# Side-chain replacements in a minibinder against a glycolipid transfer protein domain

The site on this glycolipid transfer protein domain-containing protein from Atheliaceae posed a problem of mixed chemistry. Its helices presented aliphatic and aromatic side chains interspersed with arginine, lysine and aspartate, so a binder had to cover nonpolar surface while accommodating nearby charges. The starting design was a 65-residue minibinder with three helices. Nothing was measured experimentally: all structures and binding effects were computational predictions.

Target sequence: MFELLGSPIFGFVHGKIRRDVGFLREHMHAYPEKSSTLEGLIRSAVLKEEPQVLISLQKLIRGQFFTSSSLLKAMHDPHDELYTSFQRGYDEVMAPHHNIFVRTTVAMGLRAIPTRETFFERIADNGSLDGLHGALHKSLHALQIIVRRIQPLLDATGT

Starting binder: MDFTFFLLFIAAAKTPGAGKLFKEFFKKLQEFVDDGNYDNFLEVLFEYMLKILDFIKKKKKKKKK

Computed backbone of the complex, before any changes:
């Protein structure tokens, strides 16, 4: 059984997310007319030769696709534990971009995923599980629609 | 690196009360699909990532007391 480290690991994750979000938001705010759409943000980053903006966006979008794909697999295959569904999602979405050391670390970290029951209870937050399933399914598909609209634009930049 | 969002997701799934923020985010996603307008997706995503992050930090501090 693996436990995530307490404050130091979360502190690193917290700092990383705030820095990445801040970086992207600073670019968007510096060029608001050109960055008002997703396509505009990508175009602006190419024209300004800011590859770190594109790299950060690619990582963010890939992470969103990984999470949504894994959860949809979990909902489609209810006999699987969440970690099995997330391992499958990782292999499809993230693993091609990771070396063996990163893949091994992620495999260990997947053991920290809560049980199916614990996860859906937490997300339902005293709500109906049946209502949650419908809303979650629609929302995960909505996220995948958005990601699939963005991903080809990022791929075309060669990042 | 790019699994940092995954770690945020796991931390949120282990944090009681985070479901409200997920439901709010999901509602915003549905509005994007219903409207067919995704222009504000990144700002909404950033807003909720930071809200969730702050919620977890607040809960960790409360738990230590």
């Amino acid at each position: 059984m693996f436990e995530l480290l307490g404050s130091p690991i979360f502190g690193f994750v917290h700092g990383k997310i705030r820095r990445d979000v801040g970086f992207l938001r600073e670019h968007m705010h510096a060029y608001p007319e050109k960055s008002s759409t997703l396509e505009g943000l990508i175009r602006s980053a190419v024209l300004k030769e800011e590859p770190q903006v594109l790299i950060s966006l690619q990582k963010l979008i890939r992470g969103q696709f990984f999470t949504s794909s894994s959860l949809l697999k979990a909902m489609h295959d209810p006999h699987d534990e969440l970690y099995t569904s997330f391992q499958r999602g990782y292999d499809e979405v993230m693993a091609p971009h990771h070396n063996i050391f990163v893949r091994t670390t992620v495999a260990m970290g997947l053991r920290a995923i809560p049980t199916r029951e614990t996860f859906f209870e937490r997300i339902a937050d005293n709500g109906s599980l049946d209502g949650l399933h419908g809303a979650l399914h629609k929302s995960l598909h909505a996220l995948q629609i958005i990601v699939r609209r963005i991903q080809p634009l990022l791929d075309a930049t060669g990042t | 690196m790019d699994f940092t969002f995954f770690l945020l997701f796991i931390a949120a799934a282990k944090t009681p009360g985070a479901g409200k923020l997920f439901k709010e985010f999901f509602k915003k996603l549905q509005e994007f699909v219903d409207d067919g307008n995704y222009d504000n997706f990144l700002e909404v995503l950033f807003e909720y990532m930071l809200k969730i992050l702050d919620f977890i930090k607040k809960k960790k501090k409360k738990k230590k007391k």

Each trial applied one or more replacements to the binder and was compared with the incumbent, the best design up to that point.

## Trial 1: L29F + F46Y

L29F + F46Y was predicted to bind more weakly and was discarded. In helix 2, binder F29 kept the leucine's contact with target L143 and added I146. In helix 3, binder F46 had lain against target V21, L24, R25, M28 and L60, whereas tyrosine lost R25 and M28. A hydroxyl may have suited this largely nonpolar patch poorly, although neither replacement was tested alone.

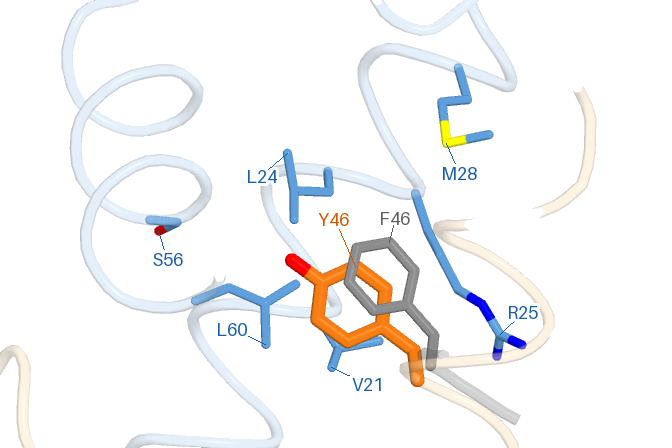
F46Y near target V21, L24, R25, M28 and L60, with the old side chain in gray, the new in orange and target residues in blue. Throughout, dashed lines are the polar contacts of just the one model drawn; a bond that most other predictions lack is treated as absent in the text.

## Trial 2: K64E

K64E was expected to leave affinity about the same, and the incumbent stood. Neither lysine nor glutamate in the binder's C-terminal tail made a persistent target contact, which probably explained the indifference to charge reversal.

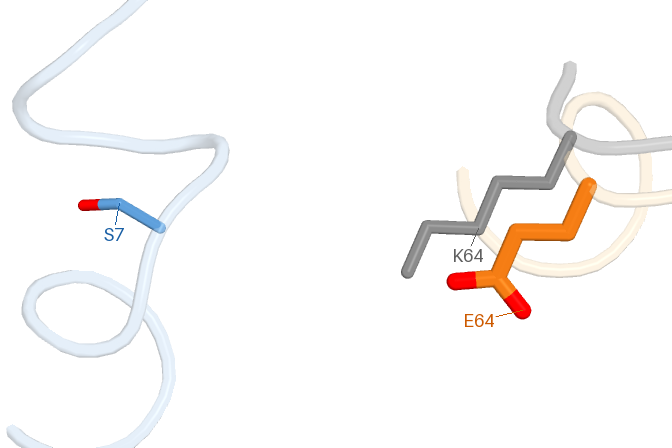
K64E shown with target S7.

## Trial 3: I56V

No clear change in binding was predicted for I56V, which was not retained. Both side chains rested on target F10 from binder helix 3, suggesting that the extra carbon of isoleucine contributed little.

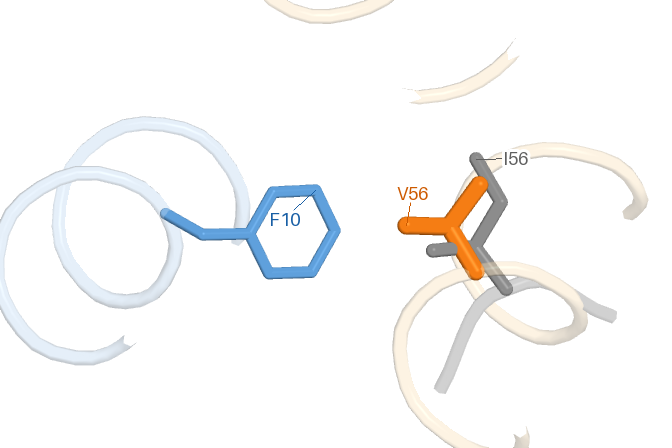
I56V beside target F10.

## Trial 4: L50D

The predicted stability of the complex was essentially unchanged by L50D, so leucine stayed. In helix 3, binder L50 had packed against target R18 and V21, while aspartate formed salt bridges with R18 and R25. Binder E43 lost its own bridge to target R25. The new ion pairs may only have compensated for the lost interactions and the cost of desolvating a carboxylate.

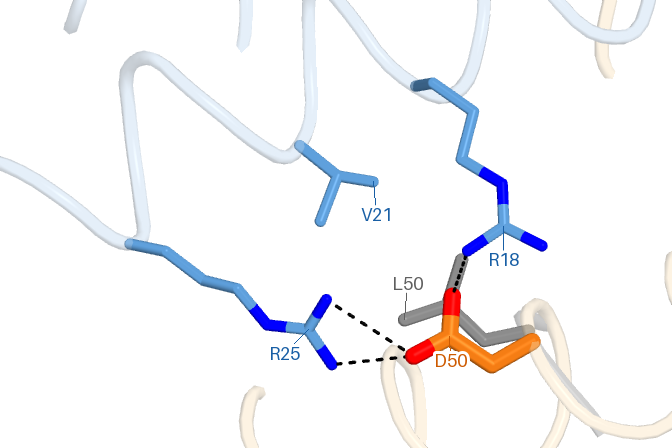
L50D with target R18, V21 and R25.

## Trial 5: K23V

K23V was expected to bind about as well as the incumbent and was set aside. Binder K23, in helix 2, had contacted target A124 and hydrogen-bonded to its backbone; valine only grazed target I123. That bond apparently added little, perhaps because water could substitute for it.

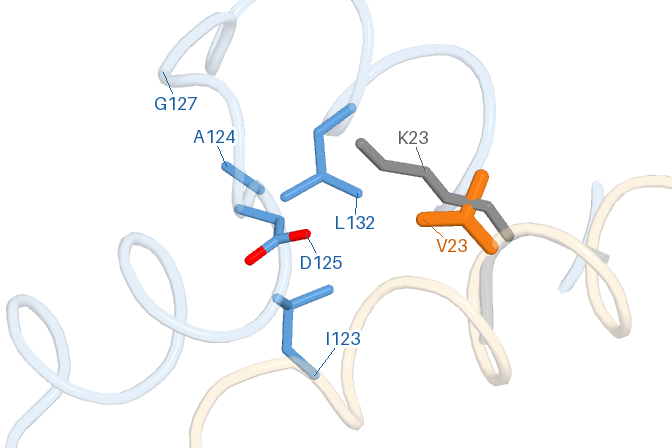
K23V near target I123, A124 and D125.

## Trial 6: F9W

F9W had no appreciable effect on predicted affinity and was not kept. In binder helix 1, tryptophan preserved the phenylalanine's contacts with target T67, L71 and F119 and also reached I123. The pocket seemed to accept a larger ring without rewarding it.

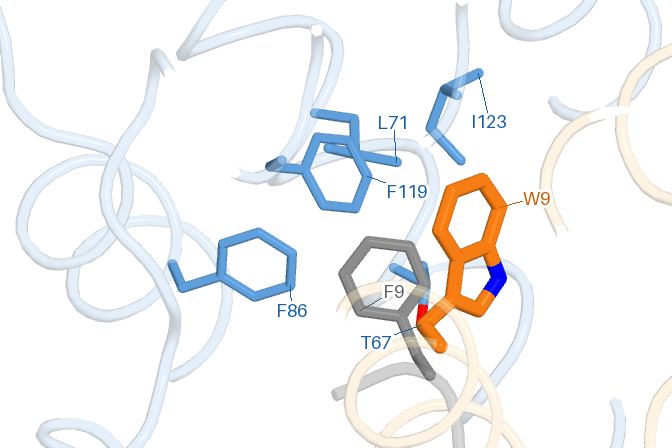
F9W among target T67, L71, F86, F119 and I123.

## Trial 7: K14Y

With K14Y, the binder was expected to be neither stronger nor weaker, and the incumbent remained. Tyrosine in helix 1 kept the position's hydrogen bond to the backbone of target A112 and added packing against L5 and P114. Binder M1 gained contacts with target D20, L24 and S56, but losses elsewhere, including binder F22 against target I123, may have offset these additions.

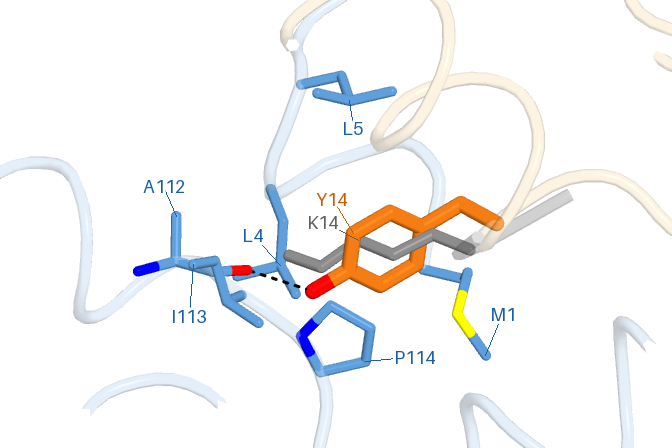
K14Y with target L5, A112, I113 and P114.

## Trial 8: L29T

Predicted binding was little altered by L29T, which was dropped. Threonine in binder helix 2 maintained the contact with target L143 and added A142. Its methyl group may have supplied enough nonpolar surface to stand in for leucine.

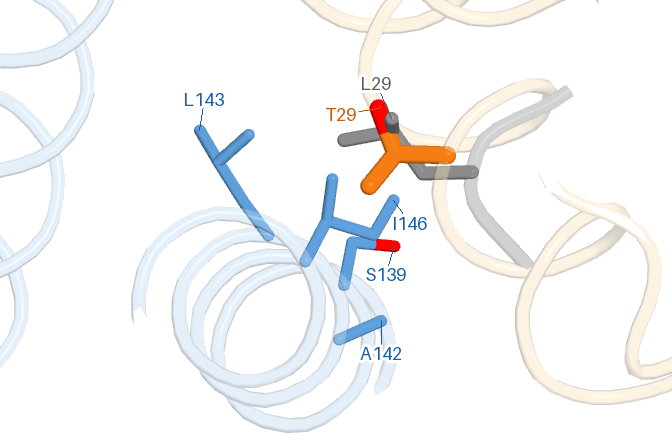
L29T near target S139, A142, L143 and I146.

## Trial 9: K14E

K14E was predicted to stabilize the complex and became the incumbent. Glutamate gave up the hydrogen bond to the backbone of target A112 and only brushed P114 and R122. Binder M1 settled against target D20, L24 and S56, but it had also done so with K14Y, without benefit. Attraction to target R122 was conceivable, although no salt bridge appeared, and the contacts did not explain the gain.

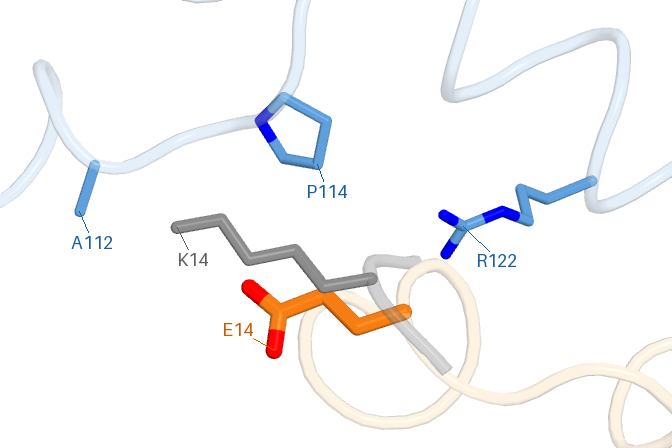
K14E with target A112, P114 and R122.

## Trial 10: F5Y + E14R

F5Y + E14R was expected to enhance affinity further, and both replacements were carried forward. In helix 1, binder F5 had packed against target Q64 and T67. Tyrosine instead lay against I17, K59 and L60 and hydrogen-bonded to D20, giving its hydroxyl a polar partner while its ring stayed covered.

Binder R14 restored the hydrogen bond to the backbone of target A112, and binder M1 lost its recently acquired contacts. Since glutamate had outperformed lysine at position 14, a simple preference for positive charge seemed unlikely. The tyrosine bond was a plausible contributor, but the two replacements were not separated.

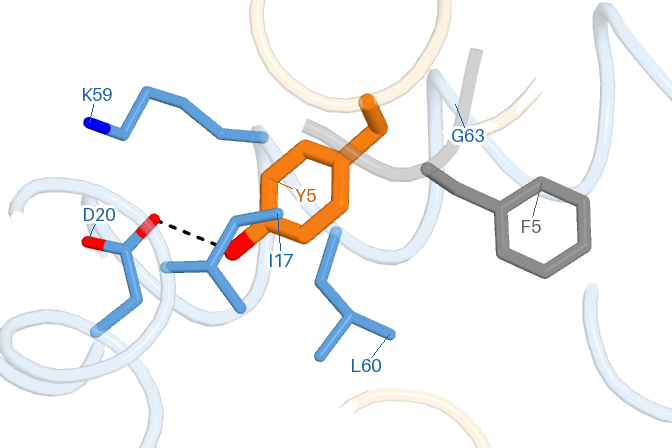
F5Y with target I17, D20, K59, L60 and G63, the old binder superimposed on the new pose.

## Trial 11: L50E

L50E was predicted to bind much as the incumbent did and was not adopted. Binder position 50 exchanged packing against target R18 for a salt bridge with R25, while binder E43 lost its bridge to that arginine. As with aspartate, the acid appeared to take over an existing partner for no net gain.

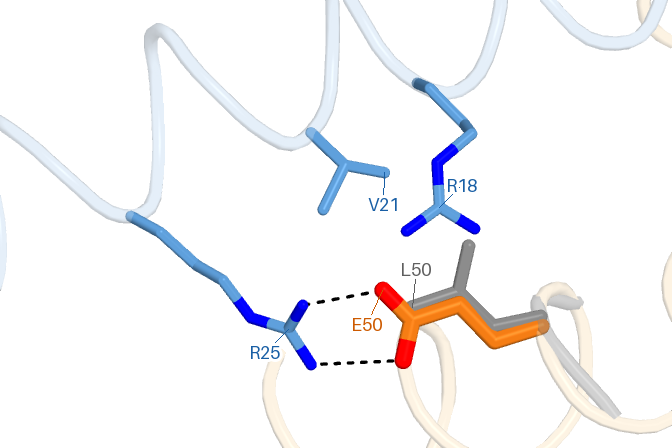
L50E with target R18, V21 and R25.

## Trial 12: V33N + K63E

Expected affinity barely moved with V33N + K63E, leaving the incumbent in place. In helix 2, binder V33 had touched target K138 and A142; asparagine kept only A142, and neighboring binder D34 lost its salt bridge to K138. In the tail, where lysine had made no lasting contact, binder E63 approached the like-charged target E3. Binder D2 traded its salt bridge with target R62 for bridges with K16 and K59, possibly balancing these drawbacks.

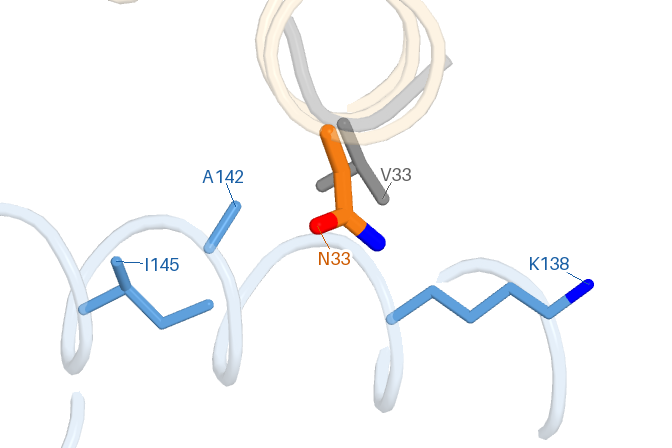
V33N near target K138, A142 and I145.

## Trial 13: I10V + A11K + I52S + K60M

The design carrying I10V + A11K + I52S + K60M was predicted to bind more tightly and became the incumbent. In helix 1, binder V10 kept contacts with target L5 and A112 and exchanged G109 for I113. Binder A11 had scarcely reached target L5, whereas lysine hydrogen-bonded to its backbone and packed against both L5 and F10.

In helix 3, binder M60 gave up the bond that K60 had made to that same backbone and lay against target G6, S7 and F10. Binder position 52 had no stable contact before or after. Moving the hydrogen-bond donor to helix 1 while covering target F10 with methionine may have improved the fit, but no single replacement could be credited.

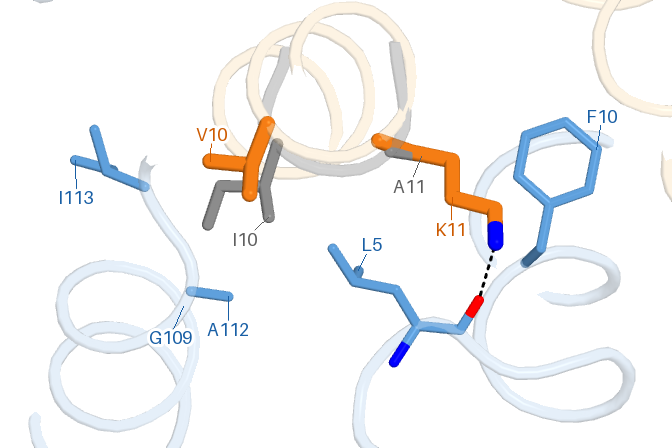
I10V + A11K with target L5, F10, G109, A112 and I113.

## Trial 14: T4V + F25Y

T4V + F25Y was expected to be a binder of similar strength and was not taken forward. In helix 1, valine retained the threonine's contacts with target F12, V13 and K16 and added I17. In helix 2, binder F25 had skimmed target L143, while tyrosine hydrogen-bonded to Q64. The additions brought no evident benefit, perhaps because desolvating the new hydroxyl offset its bond.

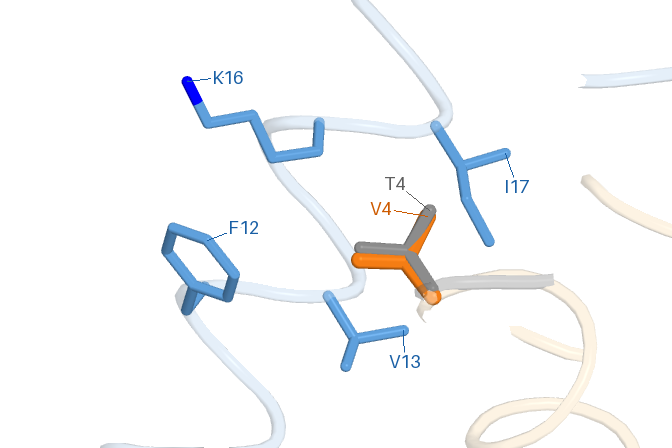
T4V with target F12, V13, K16 and I17.

## Trial 15: M1F + F26A + Y38K + E43W

M1F + F26A + Y38K + E43W was predicted to destabilize the complex greatly and was rejected. Binder F26, in helix 2, had packed against target I123, L136 and S139, but alanine hardly reached S139. Binder Y38, in the following loop, had covered target A142, I145 and I146; lysine left that patch and only grazed S36 and T37.

The new rings improved on slight contacts, with binder F1 against target M94 and H98 and binder W43 against M28. Removing the established aromatic packing probably outweighed these gains, although the individual effects were unresolved.

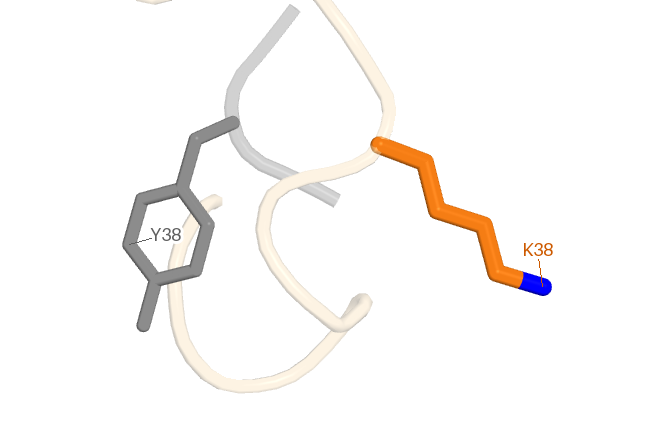
Y38K with the old binder superimposed on the new pose and no target residue close enough to be drawn.

## Trial 16: L29V + L53K

L29V + L53K was expected to reduce affinity sharply, and the incumbent was kept. Binder V29 still touched target L143 but exchanged S139 for A142. In helix 3, binder L53 had nestled against target F10, H14 and I17. Lysine lost F10, hydrogen-bonded to H14 and packed against H14, I17 and R18.

A positive charge in a nonpolar position beside an arginine was the likelier liability, especially as the valine-sized threonine had been tolerated at binder position 29. That earlier trial used a different incumbent, however, so the attribution remained an inference.

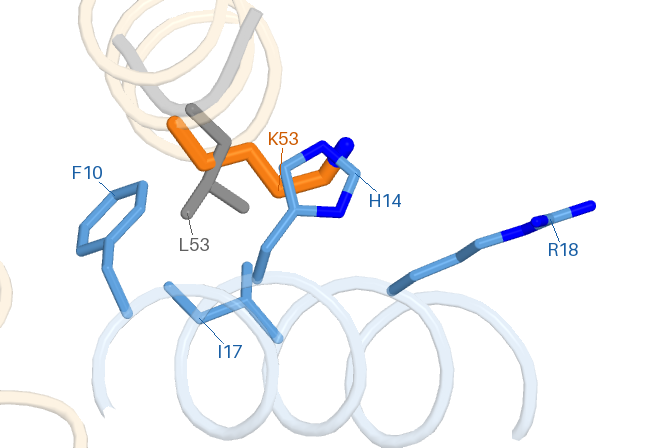
L53K with target F10, H14, I17 and R18.

## Trial 17: L29V + F41L + E43F + D54L

Far weaker binding was predicted for L29V + F41L + E43F + D54L, which was discarded. Binder V29 kept target S139 but lost L143. In helix 3, binder F41 had spanned target L38, L143 and I146, whereas leucine reached only I146. Binder F43 packed against target M28, which glutamate had barely met, and D54L removed a salt bridge to target R18.

Thinner packing around target L143 and the lost ion pair could both have contributed. L29V had also been present in the preceding trial, so a cost of its own could not be excluded.

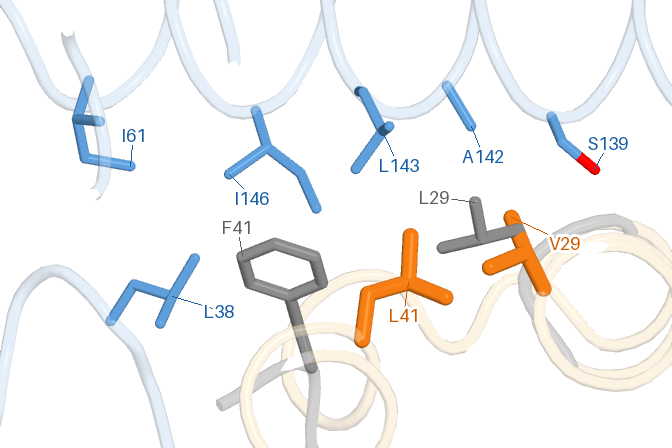
F41L + L29V with target L38, I61, S139, A142, L143 and I146.

## Trial 18: T4V + Q30I

T4V + Q30I left the predicted stability of the complex roughly unchanged and was not retained. Binder V4 again added target I17 to the threonine's contacts. In helix 2, binder I30 preserved the glutamine's packing against target A135, K138 and S139 but lost its hydrogen bond to S139. Both positions seemed to accept either polar or nonpolar side chains.

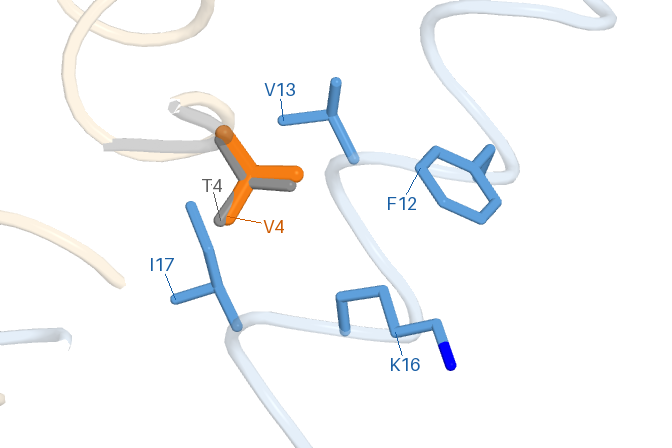
T4V beside target F12, V13, K16 and I17.

## Final design and preferences of the site

The best design came from trial 13 and differed from the start by F5Y + I10V + A11K + K14R + I52S + K60M. It was predicted to bind far more tightly than the starting design, with a confidently modelled interface.

Final binder: MDFTYFLLFVKAARTPGAGKLFKEFFKKLQEFVDDGNYDNFLEVLFEYMLKSLDFIKKKMKKKKK

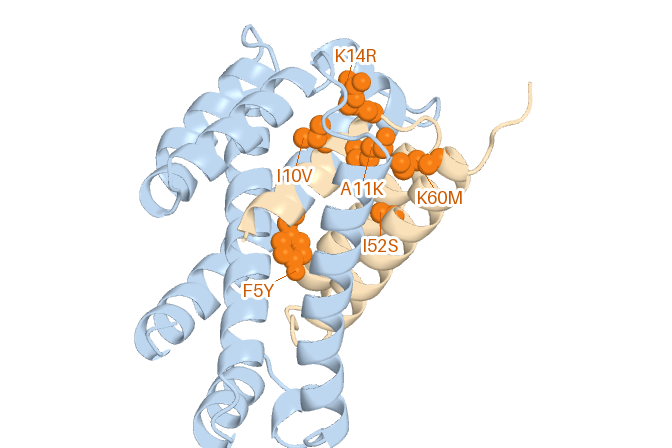
The final complex, with the target in pale blue, the binder in pale orange and side chains differing from the start as orange spheres.

The predictions favored a broad hydrophobic interface built from all three helices. In helix 1, binder F6 and F9 occupied the surface formed by target F66, L71, F86, L110 and F119. Further along, aromatic side chains at binder positions 26, 38 and 41 covered target I123, L136, L143 and I146. Binder F46 lay against target V21, L24 and M28, while nonpolar binder L53, I56 and M60 surrounded target F10.

Polar groups in the favored design had specific partners. Binder Y5 paired with target D20, binder K11 and R14 with the backbones of target L5 and A112, and binder D54 with target R18. These assignments rested on combined replacements, and position 14 showed no simple charge rule. Binder positions 4, 23, 30 and 50 and the tail tolerated changes in chemistry, but added contacts alone did not ensure tighter predicted binding.

The predictions argued against designs that removed the rings at binder positions 26, 38 or 41, placed lysine at 53, or combined a larger residue at 29 with a hydroxyl at 46, although none of these liabilities was isolated. They favored keeping the hydrophobic packing intact and placing hydrogen-bond donors where the target offered an acceptor.